# Shaping a minibinder for a CoA-binding domain protein

How can a small helical protein cover exposed nonpolar side chains while also satisfying the charged and polar groups around them? That is the problem posed by this site on a CoA-binding domain-containing protein from Bacteroidota. Every structure and every effect on binding described here is computed rather than measured.

Target sequence: MSKKTLVLGASLKAERYSNIVIHRLRKYNVETVAIGLRPGTIDDVAIDTDLVPYEDVDTVTLYLNPQRQEPYYEYILSLNPNRVIFNPGTENPTFYKKLQNDGVEVEVACTLVMLGTKQY

Starting binder sequence: SDEEIVLAILRQAAEENPKHRDRVEELLREAKSTEDMAEFLRENFSKREQGRMYHEQFGIPFDDDQ

A model of the two together, with the target as the first chain:
Amino acid sequence: MSKKTLVLGASLKAERYSNIVIHRLRKYNVETVAIGLRPGTIDDVAIDTDLVPYEDVDTVTLYLNPQRQEPYYEYILSLNPNRVIFNPGTENPTFYKKLQNDGVEVEVACTLVMLGTKQY
Amino acid sequence: SDEEIVLAILRQAAEENPKHRDRVEELLREAKSTEDMAEFLRENFSKREQGRMYHEQFGIPFDDDQ
Repeated sequence: MSKKTLVLGASLKAERYSNIVIHRLRKYNVETVAIGLRPGTIDDVAIDTDLVPYEDVDTVTLYLNPQRQEPYYEYILSLNPNRVIFNPGTENPTFYKKLQNDGVEVEVACTLVMLGTKQY
Repeated sequence: SDEEIVLAILRQAAEENPKHRDRVEELLREAKSTEDMAEFLRENFSKREQGRMYHEQFGIPFDDDQ
């Protein structure tokens, strides 16, 4: 349970990957925080709508297209995570460079698959 | 479920490359658990490929819910 995870781009819609991933993270007892546009609760995780300065975030998993990532670059860097996961559709080479320059691991992978295959 | 995720990836791998089809079929006959199948995926495909193949099976759009 050392992989405290921020899901950035969380959705209340059950069919969205960012919703499904929160249920799966919690199934595996991963400490999870979430930011999205609409307040609500998924499993036992509340969706924050502000850029909360969470402490001890190990992993940020992105569910935002590259254009929507731009306002979050400095916020994500400020969290000082060990890694950022770029799920399919979120790939952003410009952001990879910023993260890598700051010593943050970049993973281009599906978080659900990593969880389901013991690669998380 | 974890099994659903792994089976989706295996199905896509078999569909897109005939070389993998025989290997996947043999795996499915011999696998005793989801872990056996997950190990096959870890040994034979990158995380990036696994993610891509999973999304090919479902085709759910990555909507702009943000």

The 66-residue binder meets the target through helices 1, 3 and 4 and a C-terminal loop. Each round changes the baseline, meaning the best design so far. All changes are in the binder.

## Round 1

Arg42 in helix 3 hydrogen-bonds to the backbone of target Thr117 and touches Gln119, while Arg48 in helix 4 rests on target Val108. What do R42Y and R48W do?

Predicted binding is much weaker, and the baseline stays. Tyr42 still touches Gln119 and Trp48 still touches Val108, but the hydrogen bond is gone. That loss is a plausible cause, since tyrosine cannot reproduce arginine's flexible reach.

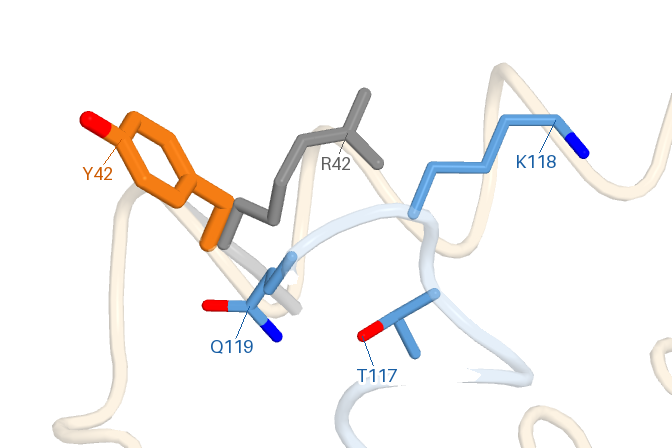
R42Y beside target Thr117, Lys118 and Gln119, with the old side chain gray, the new one orange and target residues blue. Each close-up shows one of several predicted models, with close polar atoms joined by dashes; the discussion ignores those that don't recur across predictions.

## Round 2

Loop residue Phe62 lies against target Tyr63, Leu64 and Thr90. How does F62L fare together with R48M, at the contact with target Val108?

The pair is predicted to be harmless but brings no gain, and is not kept. Met48 retains Val108, while Leu62 shifts to target Gly89. Apparently neither original side chain is essential.

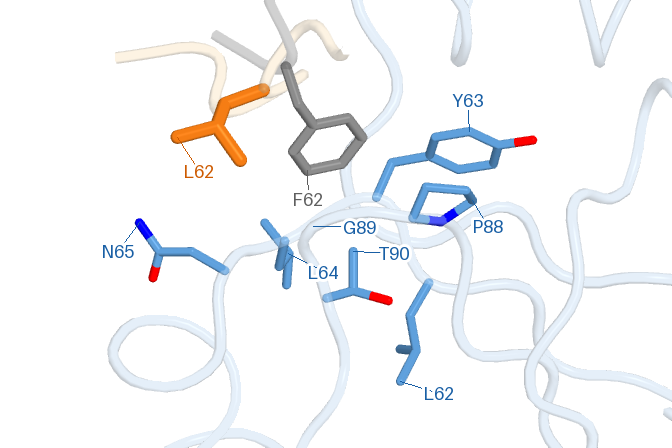
F62L near target Tyr63, Leu64, Gly89 and Thr90.

## Round 3

In the same loop, Asp65 forms a salt bridge with target Lys13. What follows from D65N plus F62M, which replaces the ring against target Tyr63, Leu64 and Thr90?

Predicted binding is about the same, so the baseline stands. Neither new residue holds a steady target contact, suggesting that these loop interactions contribute little at this stage.

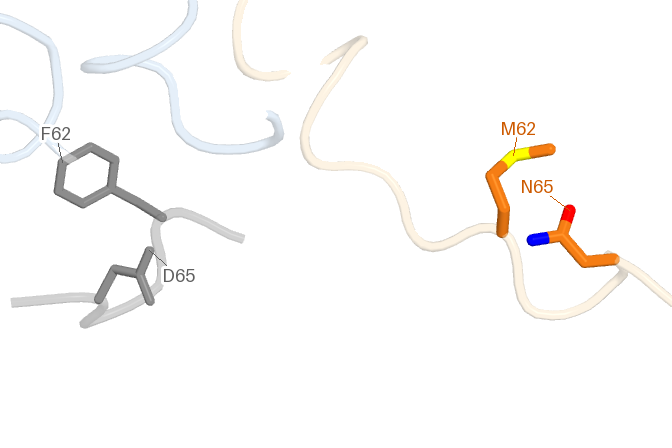
F62M and D65N, with the old binder laid onto the new pose and no target residue close enough to draw.

## Round 4

In helix 1, Asp2 pairs with target Arg24, hydrogen-bonds to Tyr28 and touches Gly116. Ile5 sits on target Leu112 and Val113. What is the effect of D2A with I5F?

The design is predicted to bind far worse and is dropped. Ala2 only grazes Gly116, and Phe5 meets Arg24 and Leu112 but leaves Val113. Lost polar bonds, added bulk or both could be responsible.

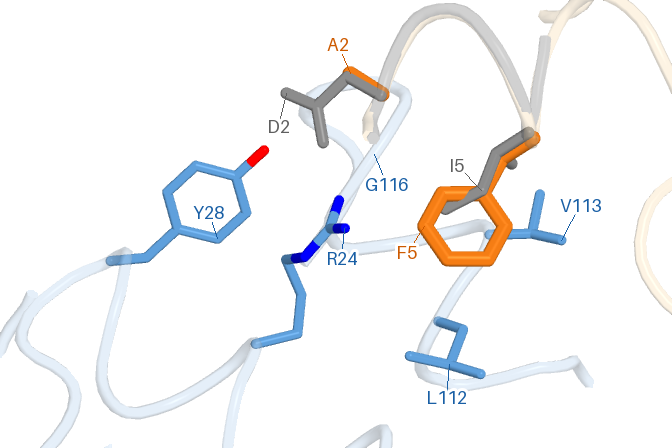
I5F and D2A facing target Arg24, Tyr28, Leu112, Val113 and Gly116.

## Round 5

Tyr54 in helix 4 covers target Val113, and Arg48 touches target Val108. How do R48A and Y54G affect binding?

They are predicted to diminish binding sharply and are discarded. Ala48 still reaches Val108, but Gly54 has no stable contact, and binder His55 loses target Tyr17 and Cys110. Y54G is the likelier cause, as glycine removes nonpolar surface and tends to destabilize helices.

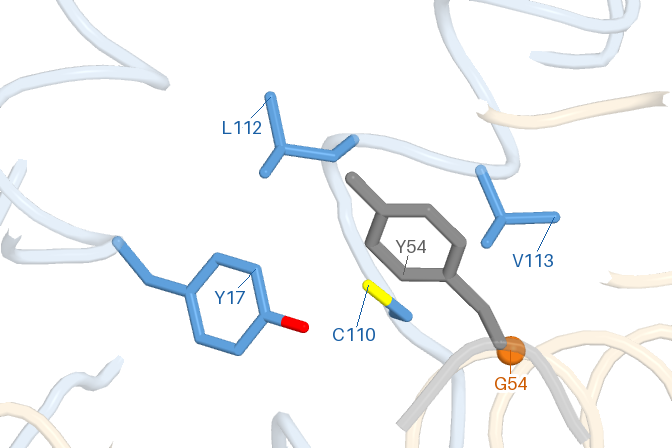
Y54G near target Tyr17, Cys110, Leu112 and Val113.

## Round 6

Ile5 contacts target Leu112 and Val113, whereas loop residue Ile60 only brushes target Tyr17. What happens with I5T and I60G?

The predicted effect is roughly neutral, leaving the baseline in place. Thr5 keeps Val113 alone, and Gly60 remains marginal. The backbone of binder Gly59 gains a hydrogen bond to Tyr17, which may offset the lost packing.

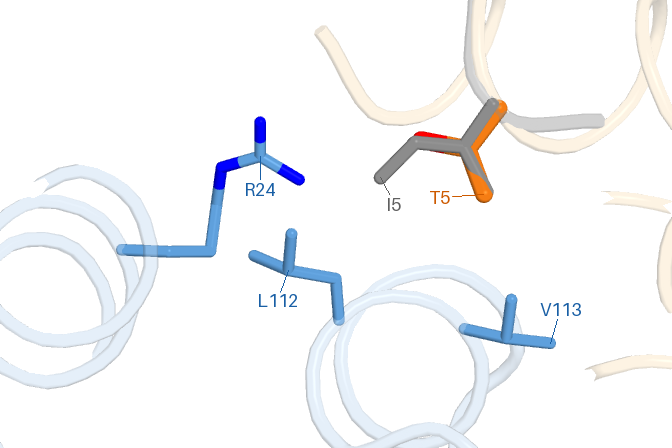
I5T beside target Arg24, Leu112 and Val113.

## Round 7

Lys47 in helix 4 forms a salt bridge with target Glu107 and lies along Met114 and Gln119. The N-terminal Ser1 hardly meets target Arg24. Where do S1E and K47Y lead?

The pair is predicted to be very harmful and is rejected. No reliable bound arrangement emerges, so there are no new contacts to interpret. Losing the positive charge opposite Glu107 is a reasonable suspect.

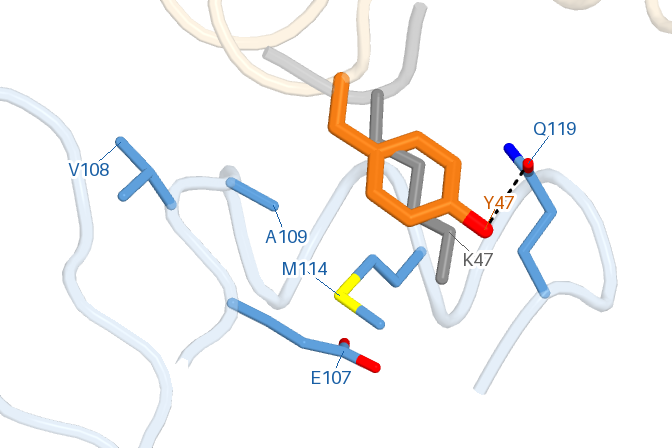
K47Y with target Glu107, Met114 and Gln119.

## Round 8

Gly51 in helix 4 makes only glancing contact with target Pro88, Cys110 and Val113, as Ile60 does with target Tyr17. What comes of G51A and I60R?

This design is predicted to bind better and becomes the baseline. Ala51 nestles against target Ala109 and Cys110. Arg60 lies on Tyr17 and hydrogen-bonds to the backbone of target Glu15. The methyl group probably fills a gap and steadies the helix, while arginine may secure the loop. Their shares cannot be separated.

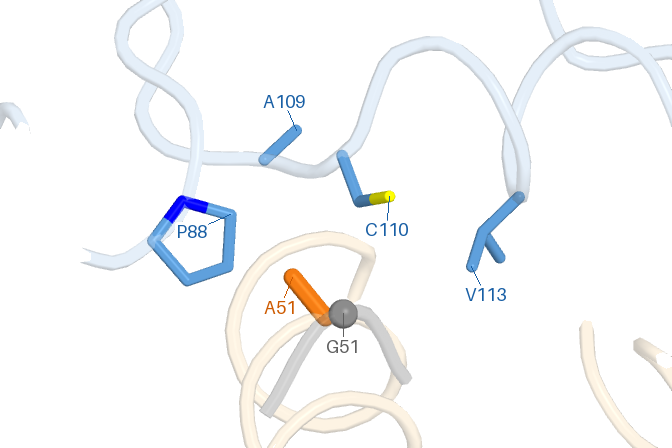
G51A among target Pro88, Ala109, Cys110 and Val113.

## Round 9

Lys47 contacts target Glu107, Met114 and Gln119, and Phe58 in helix 4 skims target Tyr17. How does the binder respond to K47R and F58Q?

Predicted binding hardly moves, and neither change is kept. Arg47 preserves the salt bridge and adds a hydrogen bond to Gln119, while Gln58 stays peripheral. Binder Phe62 loses several contacts, perhaps cancelling any gain.

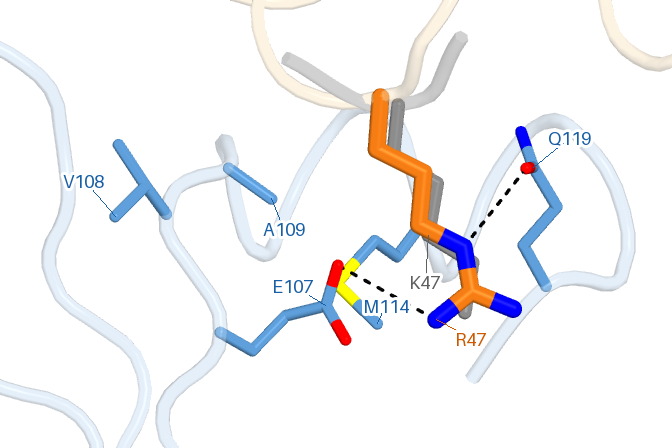
K47R beside target Glu107, Met114 and Gln119.

## Round 10

In helix 4, Arg48 now rests on target Val108 and His55 on target Pro88. What do R48W and H55S bring?

The predicted effect is negligible, so the baseline holds. Both new residues keep the same partners. Tolerance of Trp48 here points toward R42Y as the problem in round 1, although the backgrounds differ.

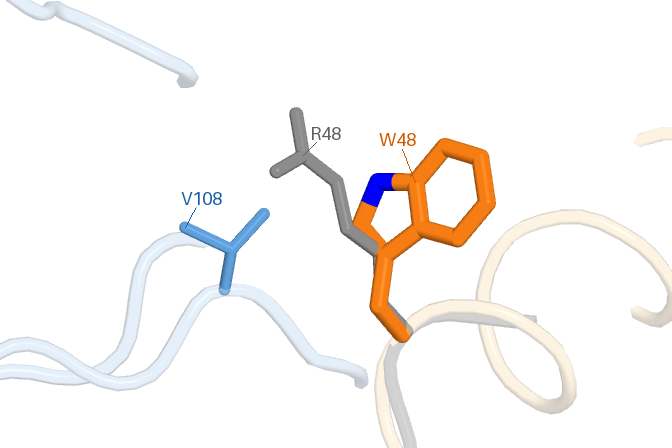
R48W next to target Val108.

## Round 11

Ala51 sits against target Ala109 and Cys110, while Phe58 is barely in reach of target Tyr17. What results from A51R with F58R?

Predicted binding is far weaker, and both changes are dropped. The model finds no dependable docking position. Arginine is probably too large for the space at position 51, though F58R may contribute.

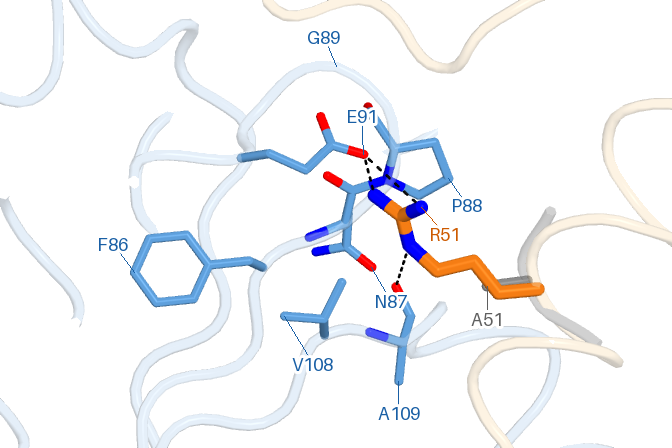
A51R near target Pro88, Val108 and Ala109.

## Round 12

Loop residue Asp63 now touches target Leu64 and Asn65, hydrogen-bonding to the latter. How does D63A fare alongside K47R, at the salt bridge with target Glu107?

The combination is predicted to boost binding and becomes the baseline. Arg47 keeps the bridge and packs more closely on Glu107. Ala63 retains both neighbors without the hydrogen bond, and the backbone of binder Gln66 bonds to target Arg68. Since K47R brought no net gain in round 9, removing a charge beside Leu64 may matter, but neither change is tested alone.

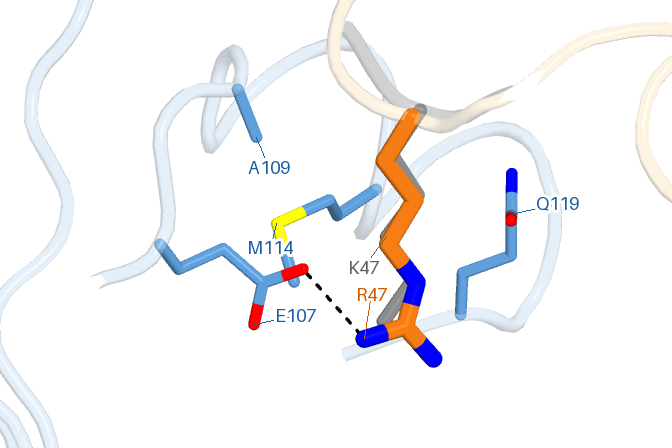
K47R with target Glu107, Ala109, Met114 and Gln119.

## Round 13

Arg47 engages target Glu107, Met114 and Gln119, and Arg48 touches target Val108. What do R47K and R48E do?

They are predicted to leave binding about level and are not adopted. Lys47 maintains the salt bridge, while Glu48 touches Val108 and forms a backbone-to-backbone hydrogen bond with it. Either positive residue seems to serve at 47, and 48 tolerates even a charge reversal.

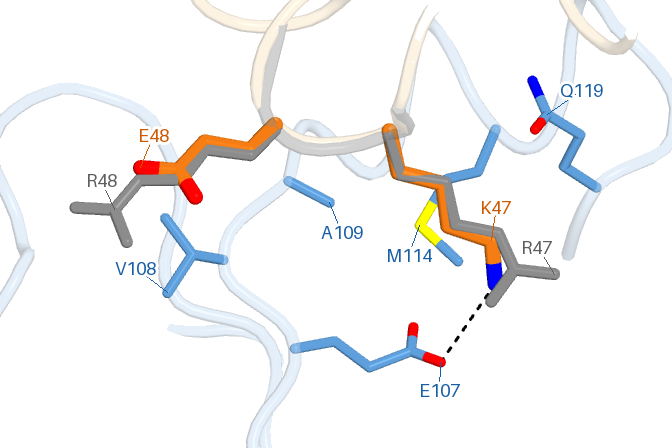
R47K and R48E facing target Glu107, Val108, Met114 and Gln119.

## Round 14

Ala63 meets target Leu64 and Asn65. The terminal Gln66 touches target Leu37 and bonds through its backbone to Arg68. What is the outcome of A63L with Q66H?

The predicted effect is negative, so the baseline remains. Leu63 additionally reaches target Tyr63, Gly89 and Thr90, but His66 merely grazes target Arg16, and binder Arg60 loses its packing on target Tyr17. The loop appears to shift at a cost that the extra contacts do not repay.

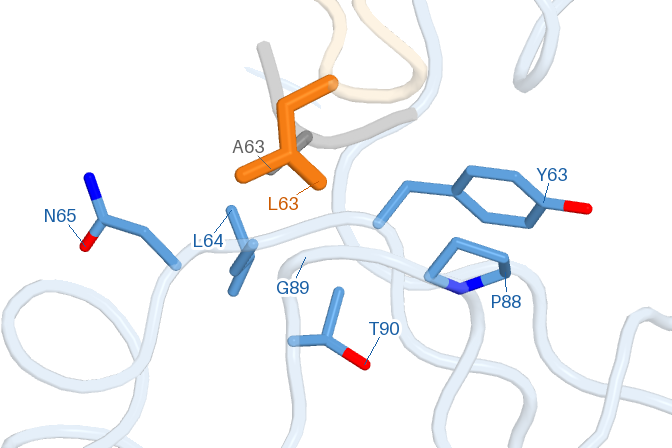
A63L among target Tyr63, Leu64, Asn65, Gly89 and Thr90.

## Round 15

Ala51 contacts target Ala109 and Cys110, and Gln66 contacts target Leu37 and Arg68. What follows from A51Y and Q66M?

The design is predicted to bind much worse and is set aside. No trustworthy complex is obtained. As in round 11, crowding at position 51 is a likely explanation, though the second change prevents certainty.

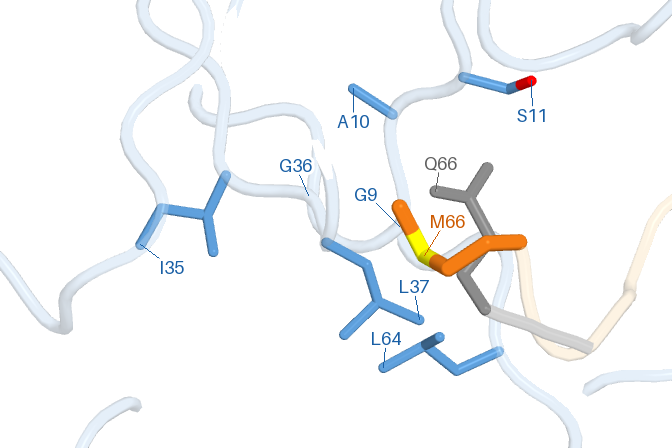
Q66M near target Gly9, Gly36, Leu37 and Leu64.

## Round 16

His55 rests on target Pro88, and Phe58 scarcely meets target Tyr17. How do H55A and F58Q affect binding?

The pair is predicted to be helpful and is carried forward. Ala55 keeps Pro88, Gln58 both packs against and hydrogen-bonds to Tyr17, and binder Tyr54 gains target Cys110. Gln58 lacked this bond in round 9, so the smaller neighbor at 55 may help it settle.

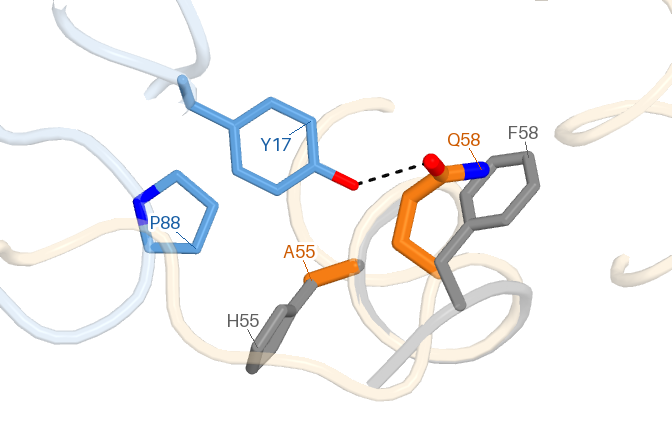
H55A and F58Q beside target Tyr17 and Pro88.

## What the target asks of a binder

The best design carries K47R, G51A, H55A, F58Q, I60R and D63A. It is predicted to bind far better than the starting design, with a confidently modelled interface.

Final binder sequence: SDEEIVLAILRQAAEENPKHRDRVEELLREAKSTEDMAEFLRENFSRREQARMYAEQQGRPFADDQ

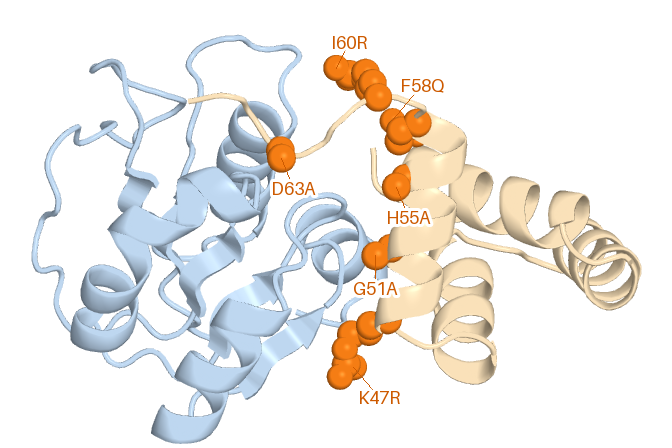
The whole final complex, with the target pale blue, the binder pale orange and side chains that differ from the start as orange spheres.

The predictions favor close nonpolar packing on the target's Pro88, Ala109, Cys110 and Val113, supplied by small residues at binder positions 51 and 55 and the ring of Tyr54. Binder Ile5 and Ile9 extend that cover, although position 5 tolerates threonine.

Around this center, they favor matched polar partners: binder Asp2 for target Arg24 and Tyr28, binder Arg42 for the target Thr117 backbone, and lysine or arginine at 47 for target Glu107. Binder Gln58 and Arg60 suit target Tyr17, and alanine suits position 63. Position 48 accepts varied side chains.

Because every round pairs two changes, these assignments remain inferences. With that caution, the predictions argue against bulk at 51, glycine at 54, tyrosine at 42 or 47, and removing the acid at 2 while enlarging 5.